Tuning a nanobody against a Mucilaginibacter DUF4397 protein

A threonine on one strand of the target, a DUF4397 domain-containing protein from Mucilaginibacter, marked the spot where all three binding loops (CDRs) of the starting nanobody met. Every structure and binding effect described here was computed, and none was measured.

Target sequence: MARLFSIGVNYYNATSYTCTIQLSGPTSHTITVAPGTTGSFGPITPGQYTVGIYTTGPGTYNYHLDGGGNSPTFINNDNGHGALYSINAQDNLTVGITN

Starting nanobody, numbered sequentially along its chain: QVQLQESGGGLVMTGGSLRLSCAVSGRTSSVYVMAWFRQAPGKEREFVSGMLWNYRITYSADSVKDRFTISRDKTKNTVYLQMNSLKPEDTAVYYCAAGVSTSEINMSKRENYDYWGQGTQVTVSS

Modelled complex:
Amino acid sequence: MARLFSIGVNYYNATSYTCTIQLSGPTSHTITVAPGTTGSFGPITPGQYTVGIYTTGPGTYNYHLDGGGNSPTFINNDNGHGALYSINAQDNLTVGITN
Amino acid sequence: QVQLQESGGGLVMTGGSLRLSCAVSGRTSSVYVMAWFRQAPGKEREFVSGMLWNYRITYSADSVKDRFTISRDKTKNTVYLQMNSLKPEDTAVYYCAAGVSTSEINMSKRENYDYWGQGTQVTVSS
């Protein structure tokens, strides 16, 4: 017997600047995260998402996206505006940014 | 319930270093964030440095981020604050704090922390 599952999103902003996290997929979400802030939201529907993580702060940032129940992934990306990732979310997501 | 016990405070000269420890016991698996705060006489308790327990992600107040480092030893359930290049304005009682909520937490706000230690005095002399 198949069961419907709900998953959540854990997030953190360990930078000195406000960041925006956007999820676009089976459900759509946008949150603004103040400096030094962590939390969670959900439920979200499992499926294919585009995840955006953006900040207006200067400098280089490290982005964290993990959503497969696998090892955490740190993605180093310095484009000055943020990062955009595709993921098939079947377990709780972690979305984070640090300096 | 979580219990916190600070140690390592004392008297130190300007420019010196000191390492504070916070032993964490009880239901330590529930801890989501840890932080150090400090309170000087006549002032409000202010944020110093914080850490997401599971990811070792740290966040520090601008006034100390170049001089103070929060860290942890998971095997000893202990959180540390390494304080370098100490100044007289760093004189305060330093408190360890633990948050167990999974709600939104601003690490710099003292009202987001559920458990507190008794504090340890740090005095920086000229």

That threonine was target Thr38. In the binder's CDR1, Tyr32 leaned on it and hydrogen-bonded to it. In CDR2, Leu52 lay against target Tyr12 and Thr38, while binder Tyr55, Ile57 and Tyr59 covered neighbouring surface. In CDR3, Glu104 reached target Tyr11, and binder Ile105 and Met107 made backbone hydrogen bonds to target Thr38 and Gly36, respectively. Each candidate was built on and compared with the working design, the best one so far.

The first candidate, Y59L, replaced a tyrosine resting on target Ala14, Pro35 and Gly36. My read on the prediction: probably a large loss in affinity. The nanobody could no longer be placed reliably on the target, suggesting that leucine could not stand in for a broad ring against these small residues.

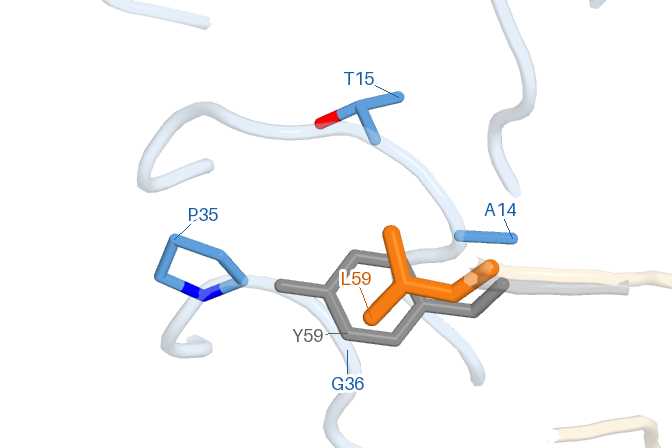
Y59L beside target Ala14, Thr15, Pro35 and Gly36, with the old side chain gray, the new one orange and target residues blue. In every panel, a dashed line is a polar contact in that particular model; the text follows the consensus of the predictions, so the two can differ.

Y55E/S103Y changed a tyrosine that lay against target His64 and hydrogen-bonded to Thr94, plus a CDR3 serine grazing target Thr38 and Gly39. Set against the working design, its predicted binding was about the same. Glu55 held no lasting contact and Tyr103 only brushed target Thr38, so the old tyrosine's contacts seemed dispensable. Neither substitution was kept.

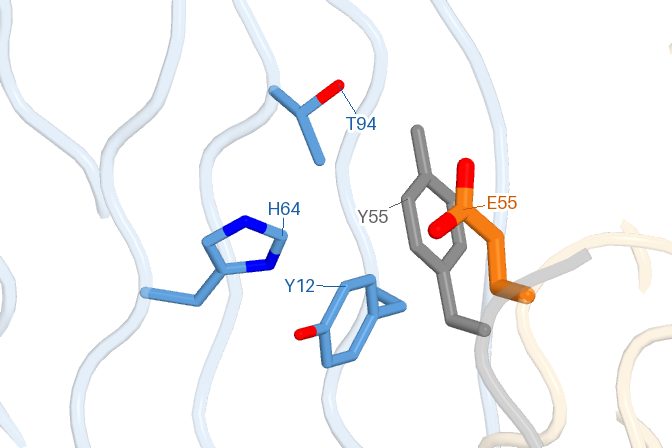
Y55E with target Tyr12, His64 and Thr94.

Y55R exchanged that same tyrosine, beside target His64 and Thr94, for arginine. The result was modelled as a tighter binder and became the working design. Arg55 kept the packing and hydrogen bond with target Thr94 and added a salt bridge to target Asp66. A long, positive side chain probably helped by reaching this acidic residue.

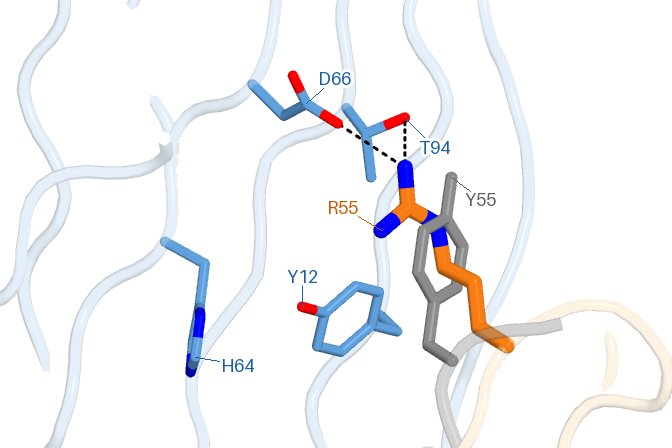
Y55R with target Tyr12, His64, Asp66 and Thr94.

T102W/I105V enlarged a CDR3 threonine that grazed target Ser40 and shortened the isoleucine whose backbone paired with target Thr38. With both made, recognition was predicted to deteriorate, and the pair was dropped. Trp102 still only grazed the target and Val105 kept the backbone bond, so the contacts did not explain the loss.

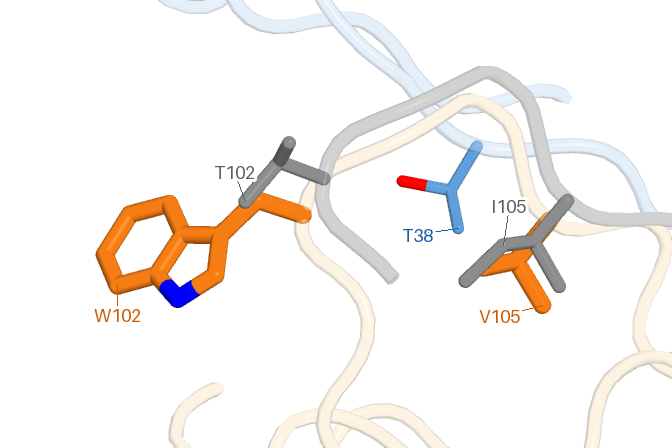
T102W/I105V with target Thr38.

Y32H/E104K altered the tyrosine bonded to target Thr38 and the glutamate that hydrogen-bonded to target Tyr11 while lying on Thr37. The candidate was computed to bind about as well as the working design, which stayed unchanged. His32 made only slight contact, and Lys104 retained just the packing on target Thr37. Together, two lost hydrogen bonds and a reversed charge appeared tolerable.

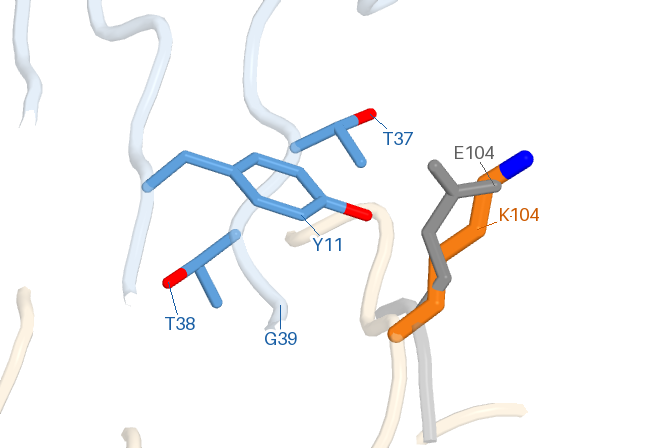
E104K with target Tyr11, Thr37, Thr38 and Gly39.

E104F put an aromatic ring in place of the glutamate contacting target Tyr11 and Thr37. It was classed as affinity-lowering in the prediction and set aside. Phe104 lay on target Thr37 without the hydrogen bond. Lysine had also lacked that bond, so the likelier trouble was a rigid, nonpolar ring in a polar setting.

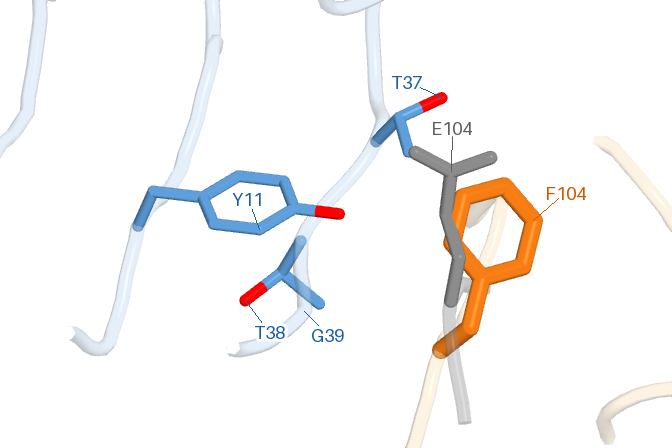
E104F with target Tyr11, Thr37, Thr38 and Gly39.

Y32H/N106A again changed the tyrosine on target Thr38, now with a CDR3 asparagine that skimmed target Pro35, Gly36 and Thr37. I read the prediction as probably no real difference, and neither substitution was adopted. His32 had no persistent contact, and Ala106 skimmed target Gly36 and Thr37. This was further evidence that binder Tyr32 contributed little.

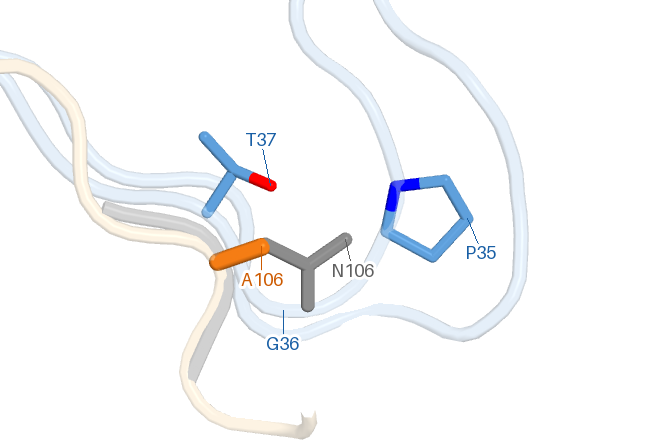
N106A with target Pro35, Gly36 and Thr37.

V33Y enlarged a CDR1 valine that only just reached target Thr38. Compared with the working design, its modelled binding was far inferior. Tyr33 found no stable partner. Binder Glu104 and Ile105 gained some packing, but binder Tyr32 lost its hold on target Thr38, and binder Met107 its packing on target Gly36. The bulky ring probably displaced its neighbours, and valine stayed.

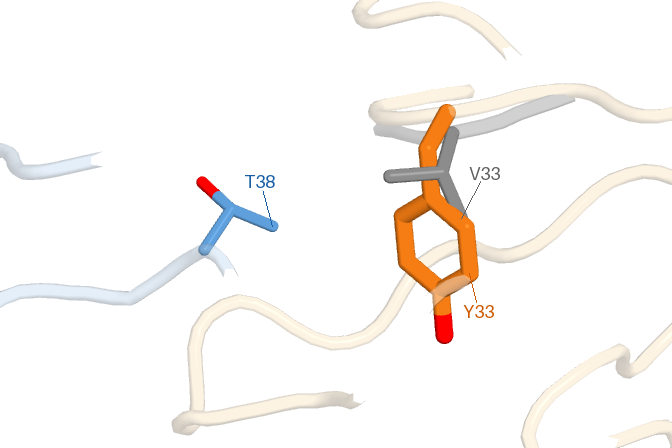
V33Y with target Thr38.

E104T/I105Q changed adjacent CDR3 residues, the first contacting target Tyr11 and Thr37, the second paired with the backbone of target Thr38. The result was a much looser binder in the prediction and was discarded. Thr104 made only glancing contacts, Gln105 kept the backbone bond, and binder Arg55 lost its hydrogen bond to target Thr94. Shorter reach at 104 or added polarity at 105 could have been responsible.

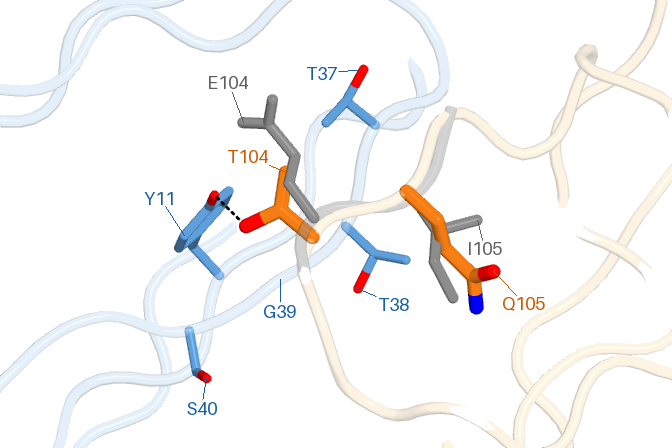
E104T/I105Q with target Tyr11, Thr37, Thr38, Gly39 and Ser40.

Y32N/I105V shrank two residues bonded to target Thr38, the CDR1 tyrosine and the CDR3 isoleucine. With both made, recognition was expected to improve, and this became the working design. Asn32 merely brushed target Thr38 and Val105 preserved the backbone bond, leaving the gain unexplained by contacts. I105V had now appeared in both a losing and a winning pair, a reason not to credit either substitution alone.

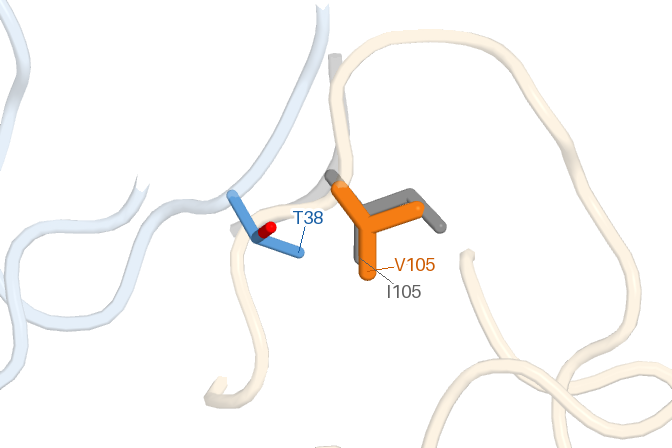
I105V with target Thr38.

Y59D introduced a short acid where tyrosine covered target Ala14, Pro35 and Gly36. The candidate was predicted to be a far worse binder, so tyrosine remained. No dependable bound arrangement emerged. With both a nonpolar and a charged replacement failing, the aromatic side chain itself seemed to matter.

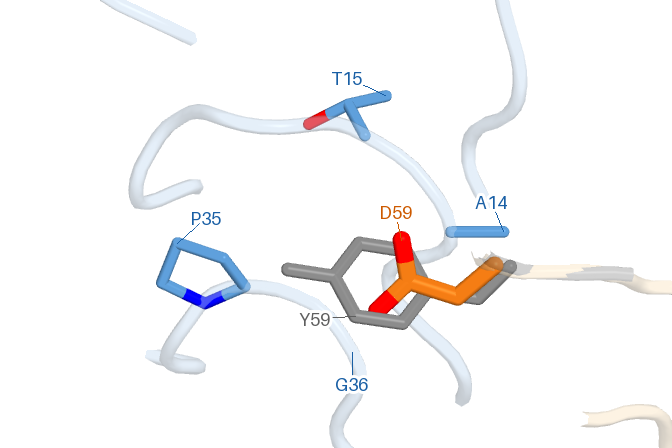
Y59D, laid onto the earlier design's pose, with target Ala14, Thr15, Pro35 and Gly36.

I57M/V105S replaced the CDR2 isoleucine lying against target Tyr12 and Thr98 and the valine paired with target Thr38. The prediction marked it as strongly affinity-lowering, and it was rejected. The complex was too uncertain for contacts to be read. Both substitutions removed a branched, nonpolar side chain, and either might have unsettled the fit.

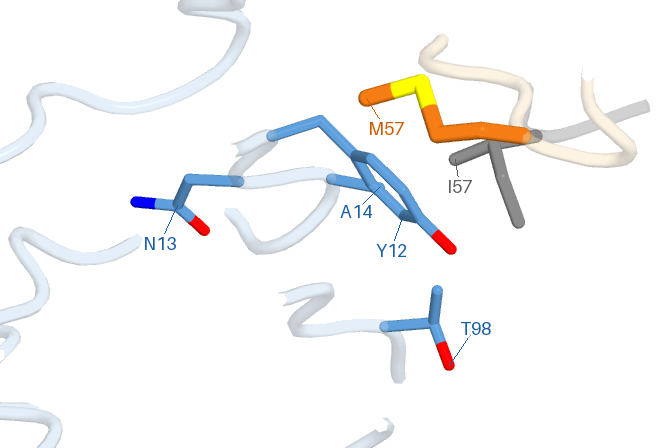
I57M with target Tyr12, Asn13, Ala14 and Thr98.

I57V/E104H trimmed the isoleucine on target Tyr12 and Thr98 and swapped the glutamate on target Tyr11 and Thr37. My read on this prediction: probably no real change in affinity. Val57 held only target Tyr12, while His104 reproduced both glutamate contacts, as a ring with hydrogen-bonding nitrogens can. The working design stayed as it was.

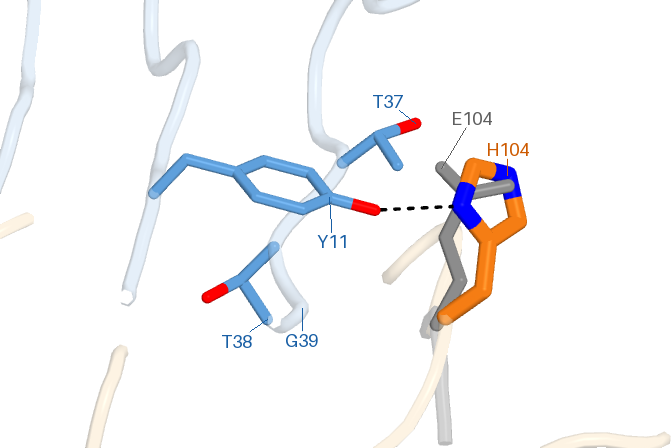
E104H with target Tyr11, Thr37, Thr38 and Gly39.

R56A/E104H combined the same swap beside target Tyr11 and Thr37 with removal of a CDR2 arginine that had no regular target partner. Against the working design, its computed binding was essentially indistinguishable, and it was not kept. Ala56 stayed out of contact, His104 again preserved both interactions, and binder Ser103 gained a backbone hydrogen bond with target Ser40. An extra bond in a model need not mean a net gain.

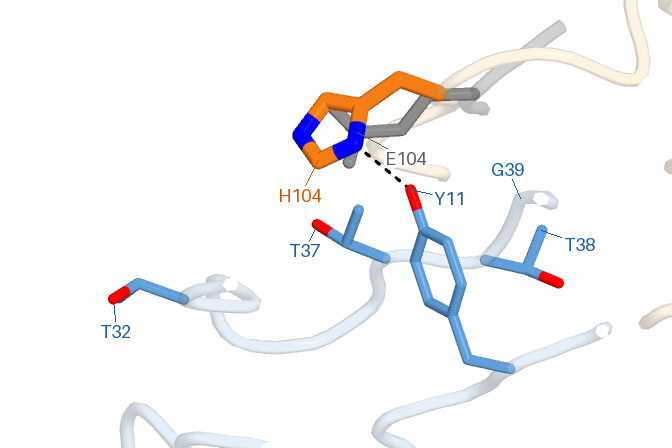
E104H with target Tyr11, Thr32, Thr37, Thr38 and Gly39.

N106D placed a negative charge where asparagine lightly touched target Pro35, Gly36 and Thr37. The resulting binder was predicted to be looser and was passed over. Asp106 made the same light contacts, but binder Glu104 lost its hydrogen bond to target Tyr11. Repulsion between the two nearby acids may have shifted the loop.

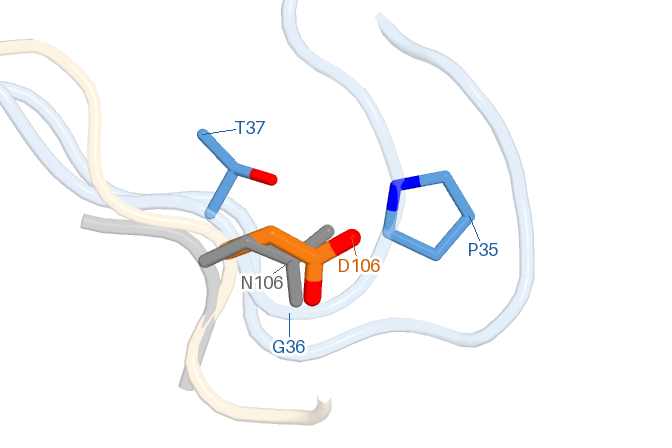
N106D with target Pro35, Gly36 and Thr37.

E104Q neutralised the glutamate contacting target Tyr11 and Thr37 while preserving its length. With this substitution, recognition was expected to continue largely unaltered, and glutamate was retained. Gln104 made the same hydrogen bond and packing, which suggested that the negative charge was unnecessary.

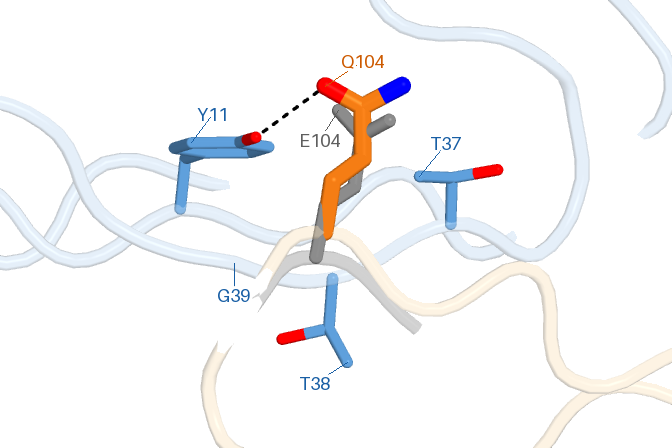
E104Q with target Tyr11, Thr37, Thr38 and Gly39.

I57V/G99A shortened the isoleucine on target Tyr12 and Thr98 and added a methyl group to a CDR3 glycine with no lasting target contact. The candidate was modelled as a better binder and became the working design. Val57 kept target Tyr12, Ala99 remained off the interface, and binder Arg55 gained a hydrogen bond to target His64. Alanine may have stiffened CDR3, since I57V had been neutral in another pair, but neither substitution was tested alone.

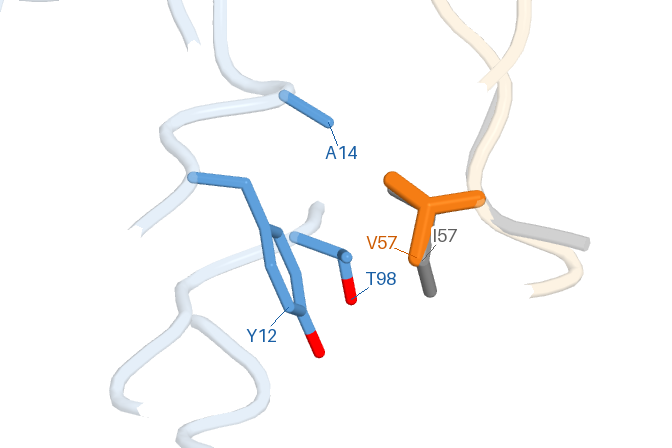
I57V with target Tyr12, Ala14 and Thr98.

V100T/S103E changed a CDR3 valine with no settled target contact and the serine grazing target Thr38. It was classed as affinity-preserving in the prediction and was not carried forward. Thr100 stayed off the target, Glu103 brushed target Thr38 and Gly39, and binder Arg55 lost its hydrogen bond to target Thr94. These peripheral positions seemed to tolerate added polarity.

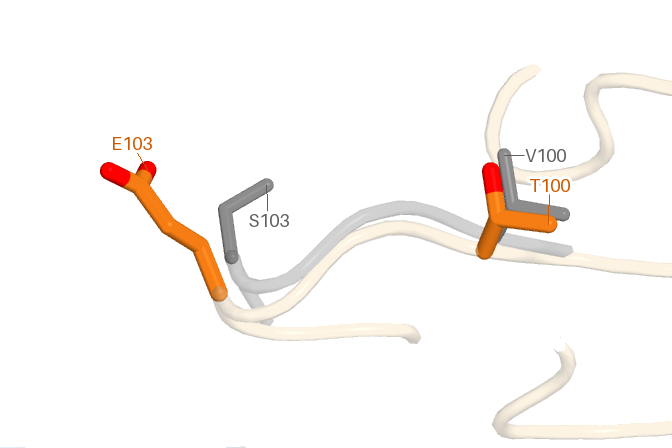
V100T/S103E, with no target residue close enough to be drawn.

The best design overall carried Y32N/Y55R/I57V/G99A/I105V. It was predicted to bind far better than the starting nanobody, with a confidently modelled interface.

Final sequence: QVQLQESGGGLVMTGGSLRLSCAVSGRTSSVNVMAWFRQAPGKEREFVSGMLWNRRVTYSADSVKDRFTISRDKTKNTVYLQMNSLKPEDTAVYYCAAAVSTSEVNMSKRENYDYWGQGTQVTVSS

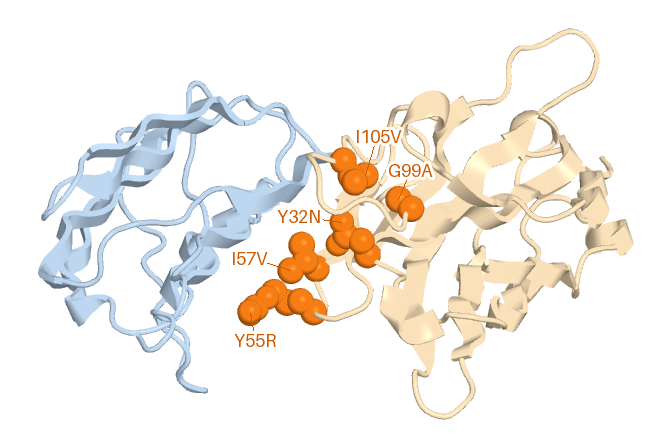
The whole final complex, with the target pale blue, the binder pale orange and side chains that differ from the start as orange spheres.

For this target, the predictions favored an interface carried by CDR2 side chains and the CDR3 backbone. In CDR2, that meant the ring of Tyr59 on target Ala14, Pro35 and Gly36, with nonpolar Leu52 and a branched valine or isoleucine at 57 against target Tyr12. Arginine at 55 was the only gain isolated by a single substitution. In the final model it lay against target Tyr12 and hydrogen-bonded to target His64 and Thr94 without the earlier salt bridge, so its reach and hydrogen bonding may have mattered as much as its charge.

In CDR3, the predictions favored backbone bonds from Val105 and Met107 to target Thr38 and Gly36, a branched nonpolar side chain at 105, and a polar one at 104 long enough to lie on target Thr37. Binder Asn32 and Ala99 came with predicted gains, though only as parts of pairs. The changes to avoid were leucine or aspartate at 59, a bulky ring at 33, phenylalanine at 104 and aspartate at 106. Polar residues at 105 were also suspect, having appeared only in pairs predicted to bind far worse.